Mutations in an antibody Fv directed at a bacterial glutaredoxin domain

The surface this antibody Fv covers on its target, a bacterial glutaredoxin domain-containing protein, consists of a stretch of helix, the loop that follows it and parts of neighbouring loops. All structures and binding effects described here are computed, not measured.

Target: MKEVIVYSKNLCGYCVQAKNWLKSKNIEFKEINIEEQLEAREFVISQGHRTMPQIYIEGQSIGGYQQLIQLNESAFN

Starting design: VH: QVQLVQSGGEVKKPGASVKVSCKASGYNFNKYIISWVRQAPGQGLEWMGWIIPKNLVTKYAQKVQGRVSMTIDTHTSTANMELRSLRSDDTAVYYCAKDDPSGKYYSPADDGNVWGQGTTVTVSS VL: DVVMTQSPLSLPVTLGQPASISCRSSQSLLDFEDDNLLSWFQQRPGQSPRRLIYKASNRASGVPDRFSGSGSGTDFTLKISRVEAEDVGVYYCMQSVFPPYTFGGGTKVEIK

Backbone model:
């Protein structure tokens, strides 16, 4: 199973939806809240991201919620 | 003083490639994004992409995806943009510009005149 | 892609009079910190563009205080309180929330 990281923030509806979508597919993921970790905030800004969530699969950015839900399950194997 | 100095203008035939250079000085090159913007004769500004010198992350506009490469030479503080498979509608002035990736603070050195002087690329048969 | 719509496309003004330029985006330009990532650029004839306004309402260094920006979300305005001859040129808004970054079509300001 590929490593999945969800960068999130507090009070973020699409962050909740992204996590729920992953859970519904039985896909394990790590959540990093950018409001709790300054280094994570600096990382997402350094990658040119300005919105949340941001989803990474094996260290590669796939975008946010809308991009996530368009993936088939083979993207996670 | 912040300065971006671009390479000279070029005349190319369709199907060729062009490489435009942008030498930066007067600021911490790795701290800021370099954007590439073009302007066809008599037209508005069109964003082509950016590169982040610190980590070499790039984003390209869909219209040029697959034909463009943006690179960094950190030793010389130079950004390069290569556009391949040139067409007549690629005729434009090409600009490099630095930008603040955080959007939170601008240093005084980053304000105002942070664009290169432009490089005219003419594609004609 | 975020579509940026400017109006008017052409703006003839009398010296010393106010000018107002509208920019509307197809999506909210608020980032995850609730900043509006909307810039205004000026391009004088024959010159490179220069940034006048960042984050919708902040003047860039060296920009005269007759320039002001306002707006939030999807609707933004650039105002020039008293137009001077040096203000002739094309003005562009640009969003920087969603790559690819996109410009409005431009507003040509000229003295009538």
């Amino acid at each position: 199973m590929k490593e999945v990281i969800v960068y999130s923030k507090n009070l973020c509806g699409y962050c909740v939806q992204a996590k729920n979508w992953l859970k519904s597919k039985n896909i394990e993921f790590k959540e990093i809240n950018i409001e709790e970790q300054l280094e994570a905030r600096e990382f997402v800004i350094s990658q040119g991201h300005r919105t949340m969530p941001q989803i990474y699969i094996e260290g590669q950015s796939i975008g946010g919620y809308q991009q996530l839900i368009q993936l088939n399950e083979s993207a996670f194997n | 003083q912040v300065q971006l100095v671009q390479s000279g203008g070029e005349v190319k035939k369709p199907g060729a490639s062009v490489k435009v250079s942008c030498k930066a000085s007067g600021y911490n090159f790795n701290k800021y994004i370099i954007s590439w913007v073009r302007q066809a004769p008599g037209q508005g500004l069109e964003w082509m992409g950016w590169i982040i010198p610190k980590n070499l992350v790039t984003k390209y506009a869909q219209k040029v995806q697959g034909r463009v490469s943006m690179t960094i030479d950190t030793h010389t503080s130079t950004a390069n943009m290569e556009l391949r498979s040139l067409r007549s509608d690629d005729t434009a002035v090409y600009y490099c510009a630095k930008d603040d990736p955080s959007g939170k603070y601008y240093s005084p050195a980053d304000d105002g005149n942070v664009w290169g002087q432009g490089t005219t690329v003419t594609v004609s048969s | 892609d975020v579509v940026m719509t400017q109006s008017p496309l052409s703006l003839p003004v009398t010296l010393g009079q106010p000018a107002s330029i509208s920019c509307r985006s197809s999506q909210s330009l608020l980032d995850f910190e609730d900043d509006n990532l909307l810039s205004w650029f000026q391009q004088r004839p024959g010159q490179s563009p220069r940034r006048l306004i960042y984050k919708a309402s902040n003047r860039a260094s060296g920009v005269p205080d007759r320039f002001s920006g306002s707006g939030s979300g999807t609707d933004f305005t650039l105002k020039i309180s008293r137009v001077e001859a040096e203000d002739v040129g094309v003005y562009y808004c640009m969003q920087s929330v969603f790559p690819p970054y996109t410009f409005g079509g431009g507003t040509k300001v000229e003295i009538k």

Numbering is sequential along each chain and follows no antibody scheme. Binder residues are labelled heavy or light, and residues without a chain label belong to the target. At the start, light Phe32 of CDR-L1 lies among Lys9, Ile34, Val44, Ile45, Arg50, Thr51 and Met52, and its backbone hydrogen-bonds to that of Arg50. Light Glu33 forms a salt bridge with Arg41, while heavy CDR-H2 meets Ser46, Gln47 and Gly48. Each design is built from, and compared with, the best so far, called the working design.

1. The light F32E variant is predicted to bind far less tightly than the working design. No reliable pose emerges for the glutamate. Replacing the ring with a carboxylate probably leaves the largely nonpolar surface of Ile34, Val44, Ile45 and Met52 without a suitable partner, despite the positive charges nearby. The mutation is dropped.

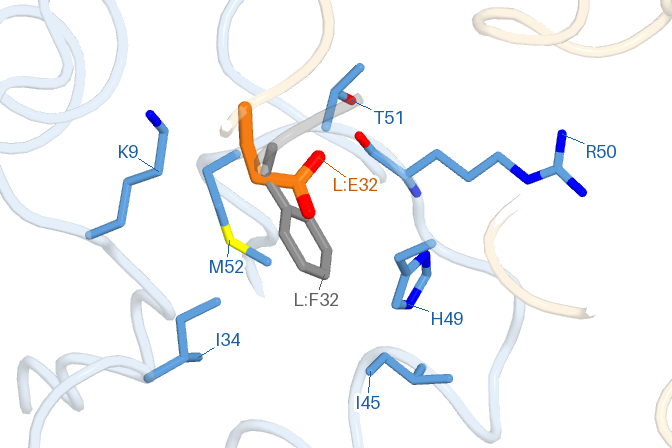
Light F32E, with the old side chain in gray, the new one in orange, and target residues including Ile34, Ile45, Arg50 and Met52 in blue. Here and below, any dashes link polar atoms that lie close in one sampled model; some don't hold up in repeat predictions, and the text doesn't count them.

2. Predicted binding with heavy W50Y + P101K + S102E and light E33I worsens. Heavy Tyr50 only grazes Gln47 and Gly48, where the larger tryptophan rested against Gly48, and light Ile33 cannot keep the salt bridge to Arg41. In CDR-H3, heavy Lys101 and Glu102 merely brush the helix. Either loss could matter, and the starting design stays.

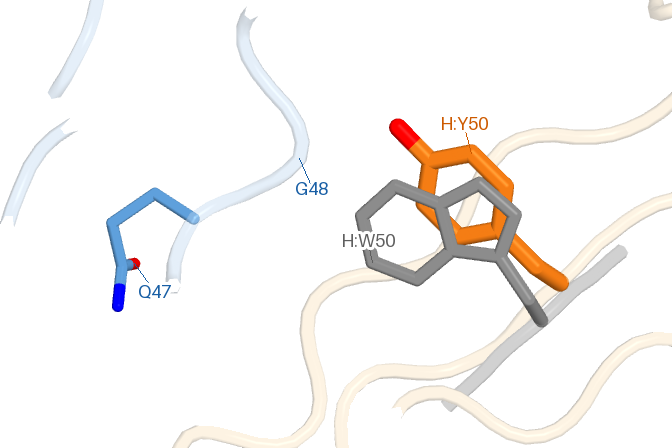
Heavy W50Y beside target Gln47 and Gly48.

3. Carrying heavy N55T + S102H + G103A and light F32Y, the binder is expected to bind worse than the working design. The model cannot place it with confidence. The mutations alter both heavy Asn55, which hydrogen-bonds to the Ser46 backbone, and the closely surrounded ring of light Phe32, so no single cause can be assigned. None is kept.

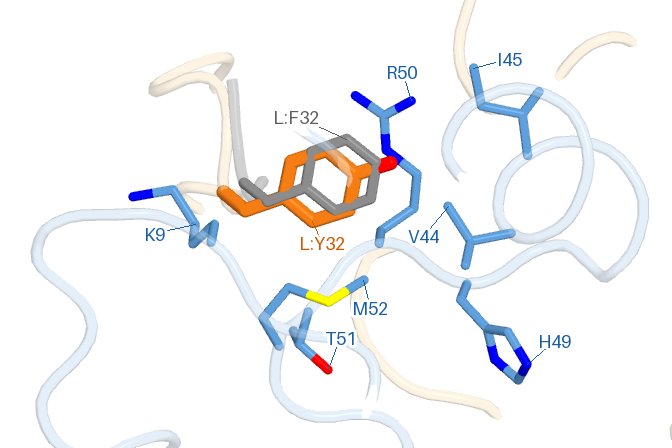
Light F32Y with target Lys9, Val44, Ile45, Arg50 and Met52.

4. Heavy S102D is a predicted improvement on the working design. The serine lightly touches Ile45 and Arg50, the aspartate lightly touches Arg50 alone, and heavy Ile52 loses its contact with Gln47. An acid near an arginine is chemically reasonable, but no salt bridge appears and the contacts do not explain the gain. The mutation is carried forward.

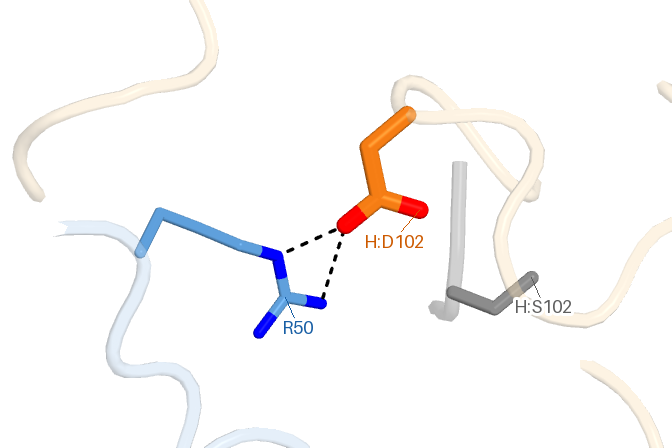
Heavy S102D near target Arg50, with the old binder laid onto the new pose.

5. The light E33D variant's computed binding outperforms that of the working design. Both acids form a salt bridge with Arg41. Aspartate is shorter by a methylene group and may hold the same pairing with less flexibility to give up. It joins the working design, whose CDR-H3 now has heavy Asp102 against Arg50, the heavy Pro101 backbone hydrogen-bonded to Arg50, and heavy Tyr105 hydrogen-bonded to Arg41.

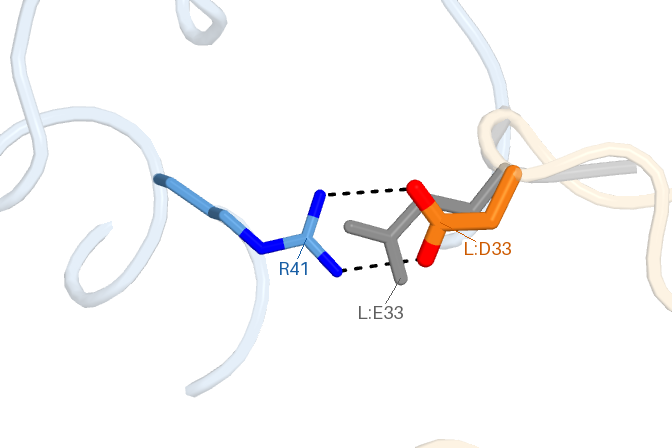
Light E33D beside target Arg41.

6. The light D31S + D33E + L37H + V97I variant is predicted to bind much less tightly than the working design. Light Ser31 and His37 still lie against Arg50, light Ile97 in CDR-L3 fits closer to Arg50 and Thr51, and light Ser96 gains a backbone hydrogen bond to Arg50. Heavy Asp102, however, loses its packing there. Undoing the favourable light E33D may contribute, although the salt bridge survives. The set is discarded.

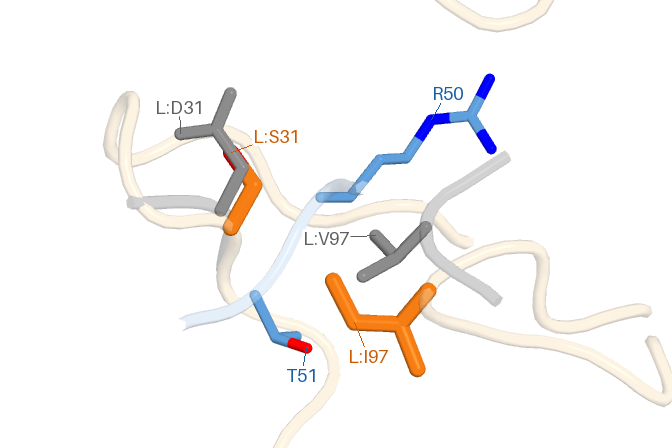
Light V97I and D31S with target Arg50 and Thr51.

7. Modelled binding with heavy P101L holds about level. The leucine makes only marginal contact with Arg50, the proline's backbone hydrogen bond disappears, and heavy Asp102 no longer rests on Arg50. Neither interaction therefore seems essential. The working design keeps its proline.

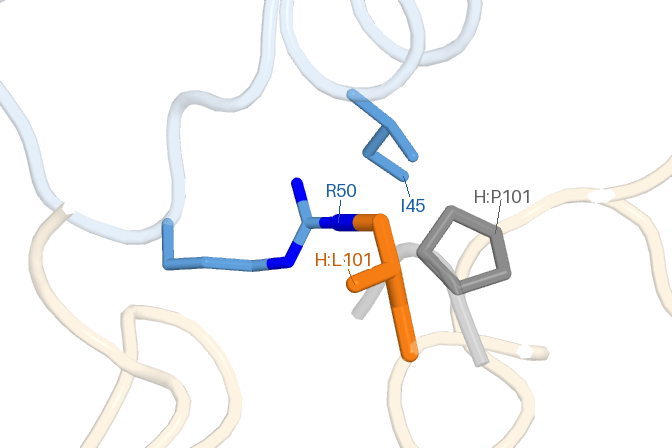
Heavy P101L with target Ile45 and Arg50.

8. Carrying heavy P101Y + Y105F and light D33E, the binder is expected to bind far worse than the working design. Heavy Tyr101 lies against Arg50 without the backbone hydrogen bond, and heavy Phe105, lacking a hydroxyl, trades its hydrogen bond to Arg41 for packing with Arg41 and Ile45. Heavy Ile52 regains Gln47, while heavy Asp102 loses Arg50. The added packing apparently does not offset the polar losses and the return to light Glu33, which still bridges to Arg41. Nothing is retained.

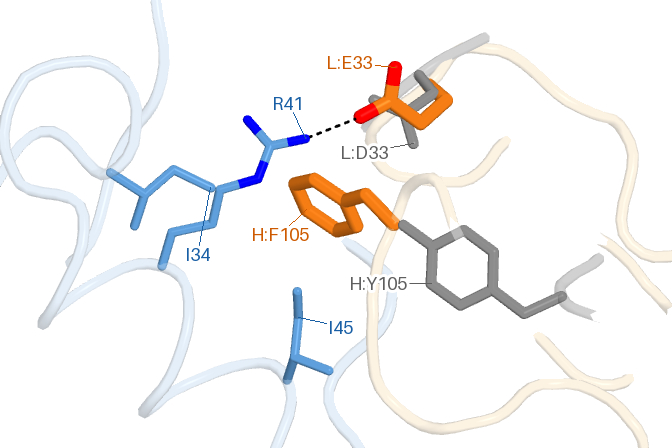
Heavy Y105F and light D33E with target Ile34, Arg41 and Ile45, the old binder laid onto the new pose.

9. Heavy N55S + D100P with light D31E is a large predicted regression from the working design. No dependable binding geometry is found. Heavy Asn55 and light Asp31 previously met the Ser46 backbone and Arg50, respectively. Heavy Asp100 had no consistent contact, but a proline there could reshape CDR-H3. These effects cannot be separated, and all are set aside.

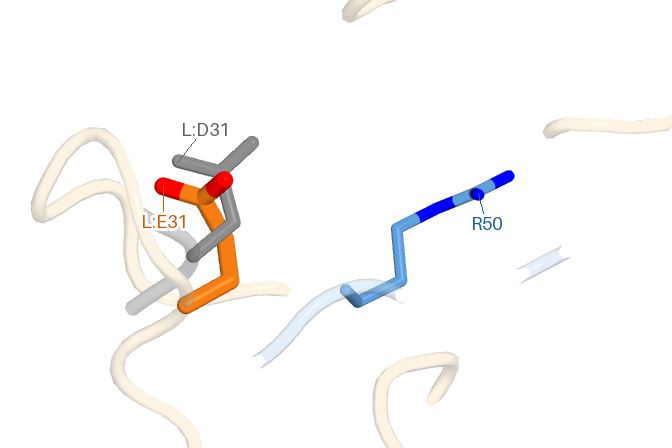
Light D31E beside target Arg50.

10. With heavy N55Q + P101W and light F32W + P99T, computed binding falls far short of the working design. Light Trp32 keeps the phenylalanine's contacts, reaches Arg41 and His49, and adds a backbone hydrogen bond to Lys9. Heavy Trp101 covers Ile45 and Arg50, while light Thr99, like the proline, only skims Gly48. However, heavy positions 55 and 101 lose their hydrogen bonds, and heavy Asp102 loses its packing with Arg50. The bulky rings may disturb the surrounding fit even as they touch more of the target. The working design is unchanged.

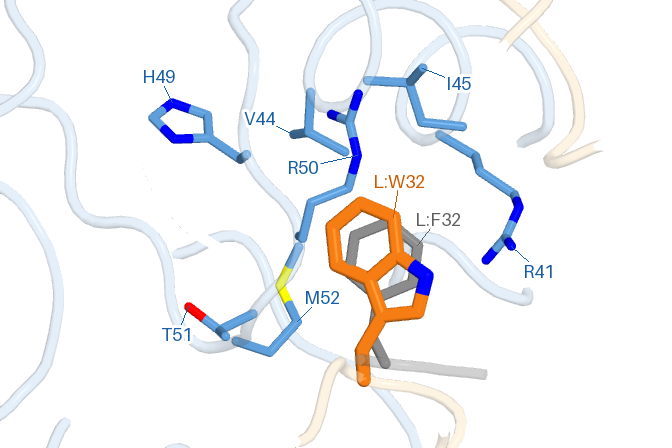
Light F32W among target Arg41, Val44, Ile45, His49, Arg50 and Met52.

11. The heavy P101Y + Y105F + Y106R and light D33E variant is predicted to bind far less tightly than the working design. This is design 8 with an added arginine, which sits near Arg41, where the like charges may repel. Heavy Tyr101 again rests on Arg50, but heavy Phe105 makes no lasting contact and light Phe32 loses Val44. Since design 8 already fares poorly, the arginine's own cost is unclear. The set is dropped.

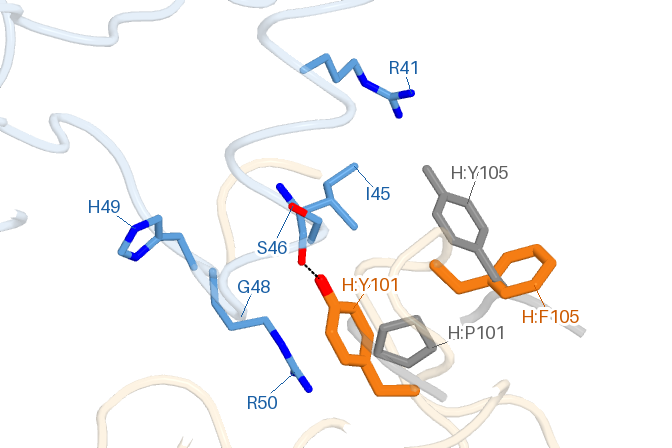
Heavy P101Y and Y105F with target Arg41, Ile45, Ser46 and Arg50.

12. Predicted binding with heavy D102W stays about the same. The tryptophan lies against Gly48 as well as Arg50, light Phe32 gains His49, and heavy Lys104 is no longer close to the like-charged Arg41. The position evidently tolerates a large ring and does not require a negative charge. With no clear gain, the aspartate stays.

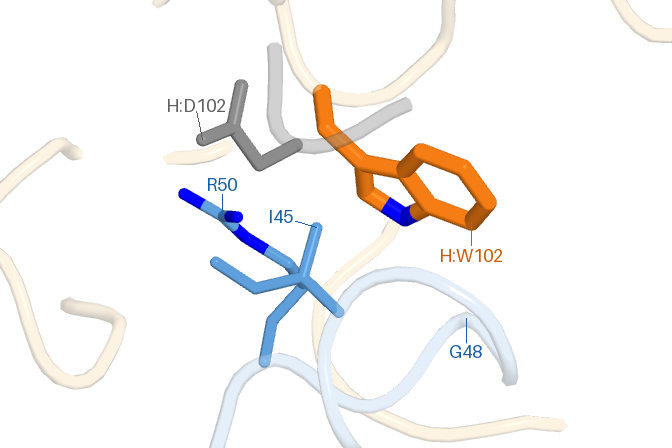
Heavy D102W with target Ile45, Gly48 and Arg50.

13. Carrying heavy K104W and light F32Q + P99T + Y101E, the binder is expected to bind much worse than the working design. Its placement on the target is uncertain. Light Pro99 and Tyr101 had only faint contacts, and heavy Lys104 sat near Arg41. By analogy with design 1, the polar replacement for light Phe32 is the likeliest cause, though it is not isolated here. None is adopted.

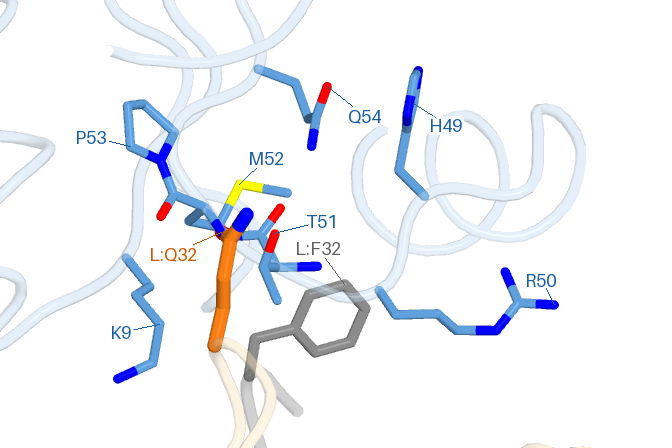
Light F32Q with target Lys9, His49, Arg50, Thr51 and Met52, the variant laid onto the earlier design's pose.

14. Light F32H is a large regression from the working design in predicted binding. Histidine keeps Lys9, Arg50, Thr51 and the backbone pairing, and even adds a hydrogen bond to the Arg50 backbone. It loses Ile34, Val44, Ile45 and Met52, and heavy Asp102 slips from Arg50. This single mutation suggests that hydrophobic contact is what the site needs, and that a smaller, polar ring cannot supply it. Phenylalanine remains.

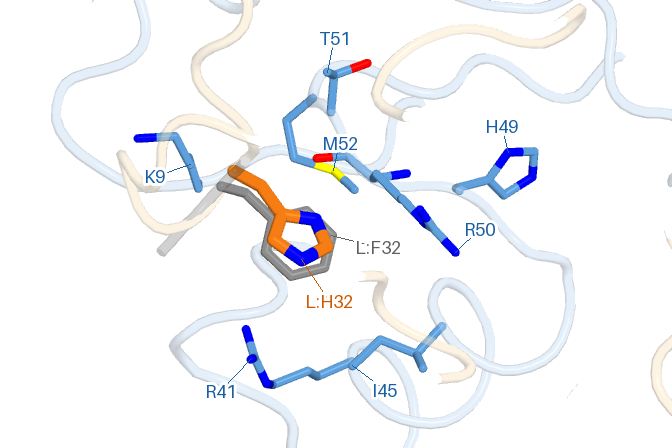
Light F32H with target Lys9, Ile45, Arg50, Thr51 and Met52.

15. Computed binding of the heavy D102Y and light N36I + S96D variant outperforms that of the working design. Light Asp96 in CDR-L3 forms a salt bridge and a backbone hydrogen bond with Arg50, which the serine scarcely reached. Heavy Tyr102 shifts from Arg50 to Ile45 and Ser46, heavy Ile52 regains Gln47, and light position 36 stays off the target. The new charge pair is a plausible source of the gain, but is not tested alone. All three mutations are carried forward.

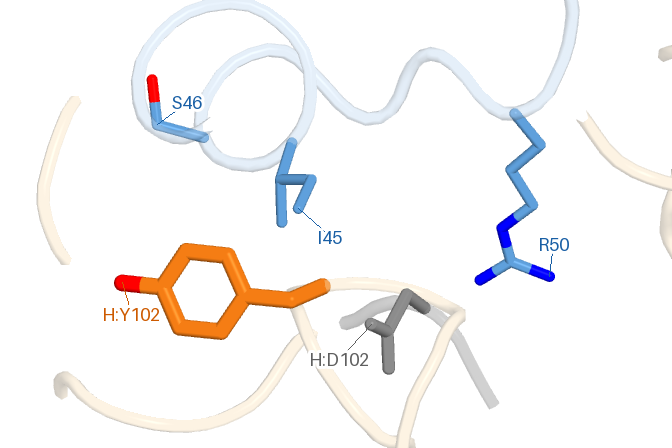
Heavy D102Y with target Ile45, Ser46 and Arg50.

16. The heavy I33V + I52L + V57D + Y102L variant is predicted to bind less tightly than the working design. Heavy Leu52 loses Gln47, heavy Leu102 meets Glu42 and Ile45, and heavy positions 33 and 57 remain peripheral. Heavy Asn55 loses its hydrogen bond, and light Asp96 loses its polar links to Arg50. New interactions, including a salt bridge from light Asp31 to Arg50 and hydrogen bonds from heavy Pro101 and light Tyr101, apparently do not compensate. The mutations are discarded.

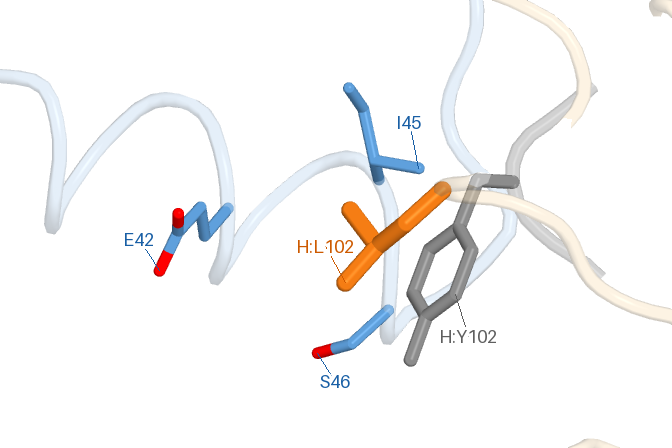
Heavy Y102L with target Glu42, Ile45 and Ser46.

17. Modelled binding with heavy Y106R and light D31E + D33L + D96K worsens sharply. The complex has no well-defined pose. The mutations remove the acids that pair with Arg41 and Arg50 and add positive charges at positions near Arg50. Electrostatic mismatch is a likely explanation, although the individual shares are unknown. The working design stands.

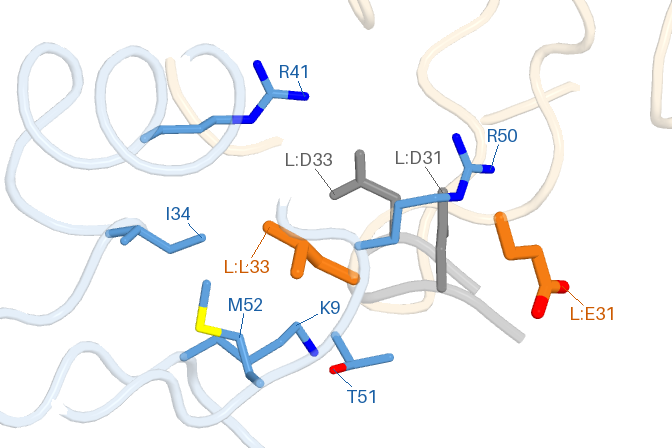
Light D33L and D31E with target residues including Arg41, Arg50 and Thr51.

18. Carrying heavy P101L + K104R and light L29I + D31S, the binder is predicted to bind better than the working design. Heavy Lys104 sat near the like-charged Arg41, whereas heavy Arg104 forms a salt bridge with Glu42 and lies along Ile45. Heavy Leu101 also settles against Ile45, while light Phe32 gives up Ile45 and gains His49. Light Ser31 largely withdraws from Arg50, which gains packing from heavy Tyr102 and a hydrogen bond from light Tyr101. Light Ile29 stays off the target. Heavy P101L alone was neutral in an earlier background, so the arginine is an appealing but unproven explanation. All four mutations are kept.

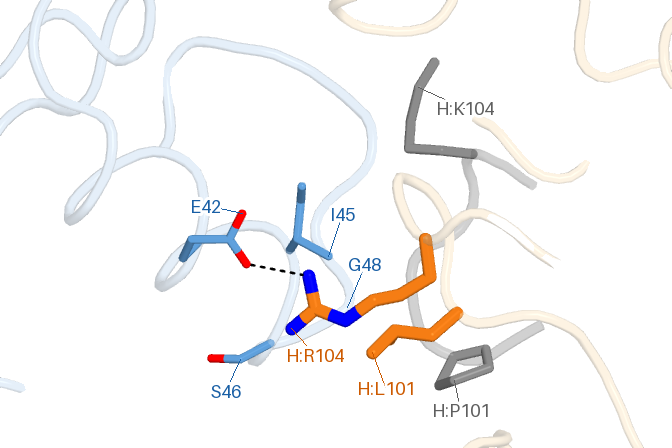
Heavy K104R and P101L with target Glu42, Ile45, Ser46 and Gly48, the old binder laid onto the new pose.

Design 18 is the best overall, with a confidently modelled interface and far better predicted binding than the start. It carries heavy P101L + S102Y + K104R and light L29I + D31S + E33D + N36I + S96D.

Final design: VH: QVQLVQSGGEVKKPGASVKVSCKASGYNFNKYIISWVRQAPGQGLEWMGWIIPKNLVTKYAQKVQGRVSMTIDTHTSTANMELRSLRSDDTAVYYCAKDDLYGRYYSPADDGNVWGQGTTVTVSS VL: DVVMTQSPLSLPVTLGQPASISCRSSQSILSFDDDILLSWFQQRPGQSPRRLIYKASNRASGVPDRFSGSGSGTDFTLKISRVEAEDVGVYYCMQDVFPPYTFGGGTKVEIK

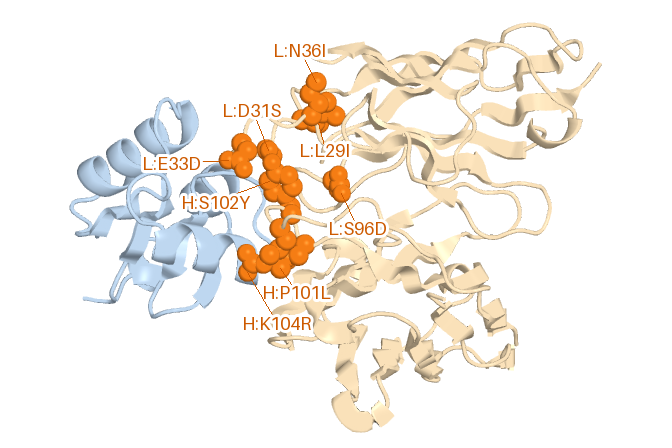
The final complex, with the target in pale blue, the binder in pale orange, and side chains that differ from the start as orange spheres.

The predictions favor phenylalanine at light 32, set against Ile34, Met52 and the Arg50 loop, and short acids facing the target's arginines: aspartate at light 33 for Arg41 and, on less direct evidence, at light 96 for Arg50. Arg50 is further surrounded by light Leu37, light Tyr101, heavy Tyr102 and the heavy Asp100 backbone. On the helix, the best model uses heavy Leu101 to cover Ile45 and heavy Arg104 to pair with Glu42. It retains heavy Trp50, Ile52 and Asn55 against Gly48, Gln47 and Ser46, although these were only ever changed in combination. Heavy 101 and 102 accept quite different side chains. The predictions argue against polar or charged residues at light 32, against lengthening or removing the acid at light 33, and, more tentatively, against positive charges that face Arg41 or Arg50 without an acidic partner. Extra contacts alone are a poor guide to predicted binding, especially when they come at the expense of established ones.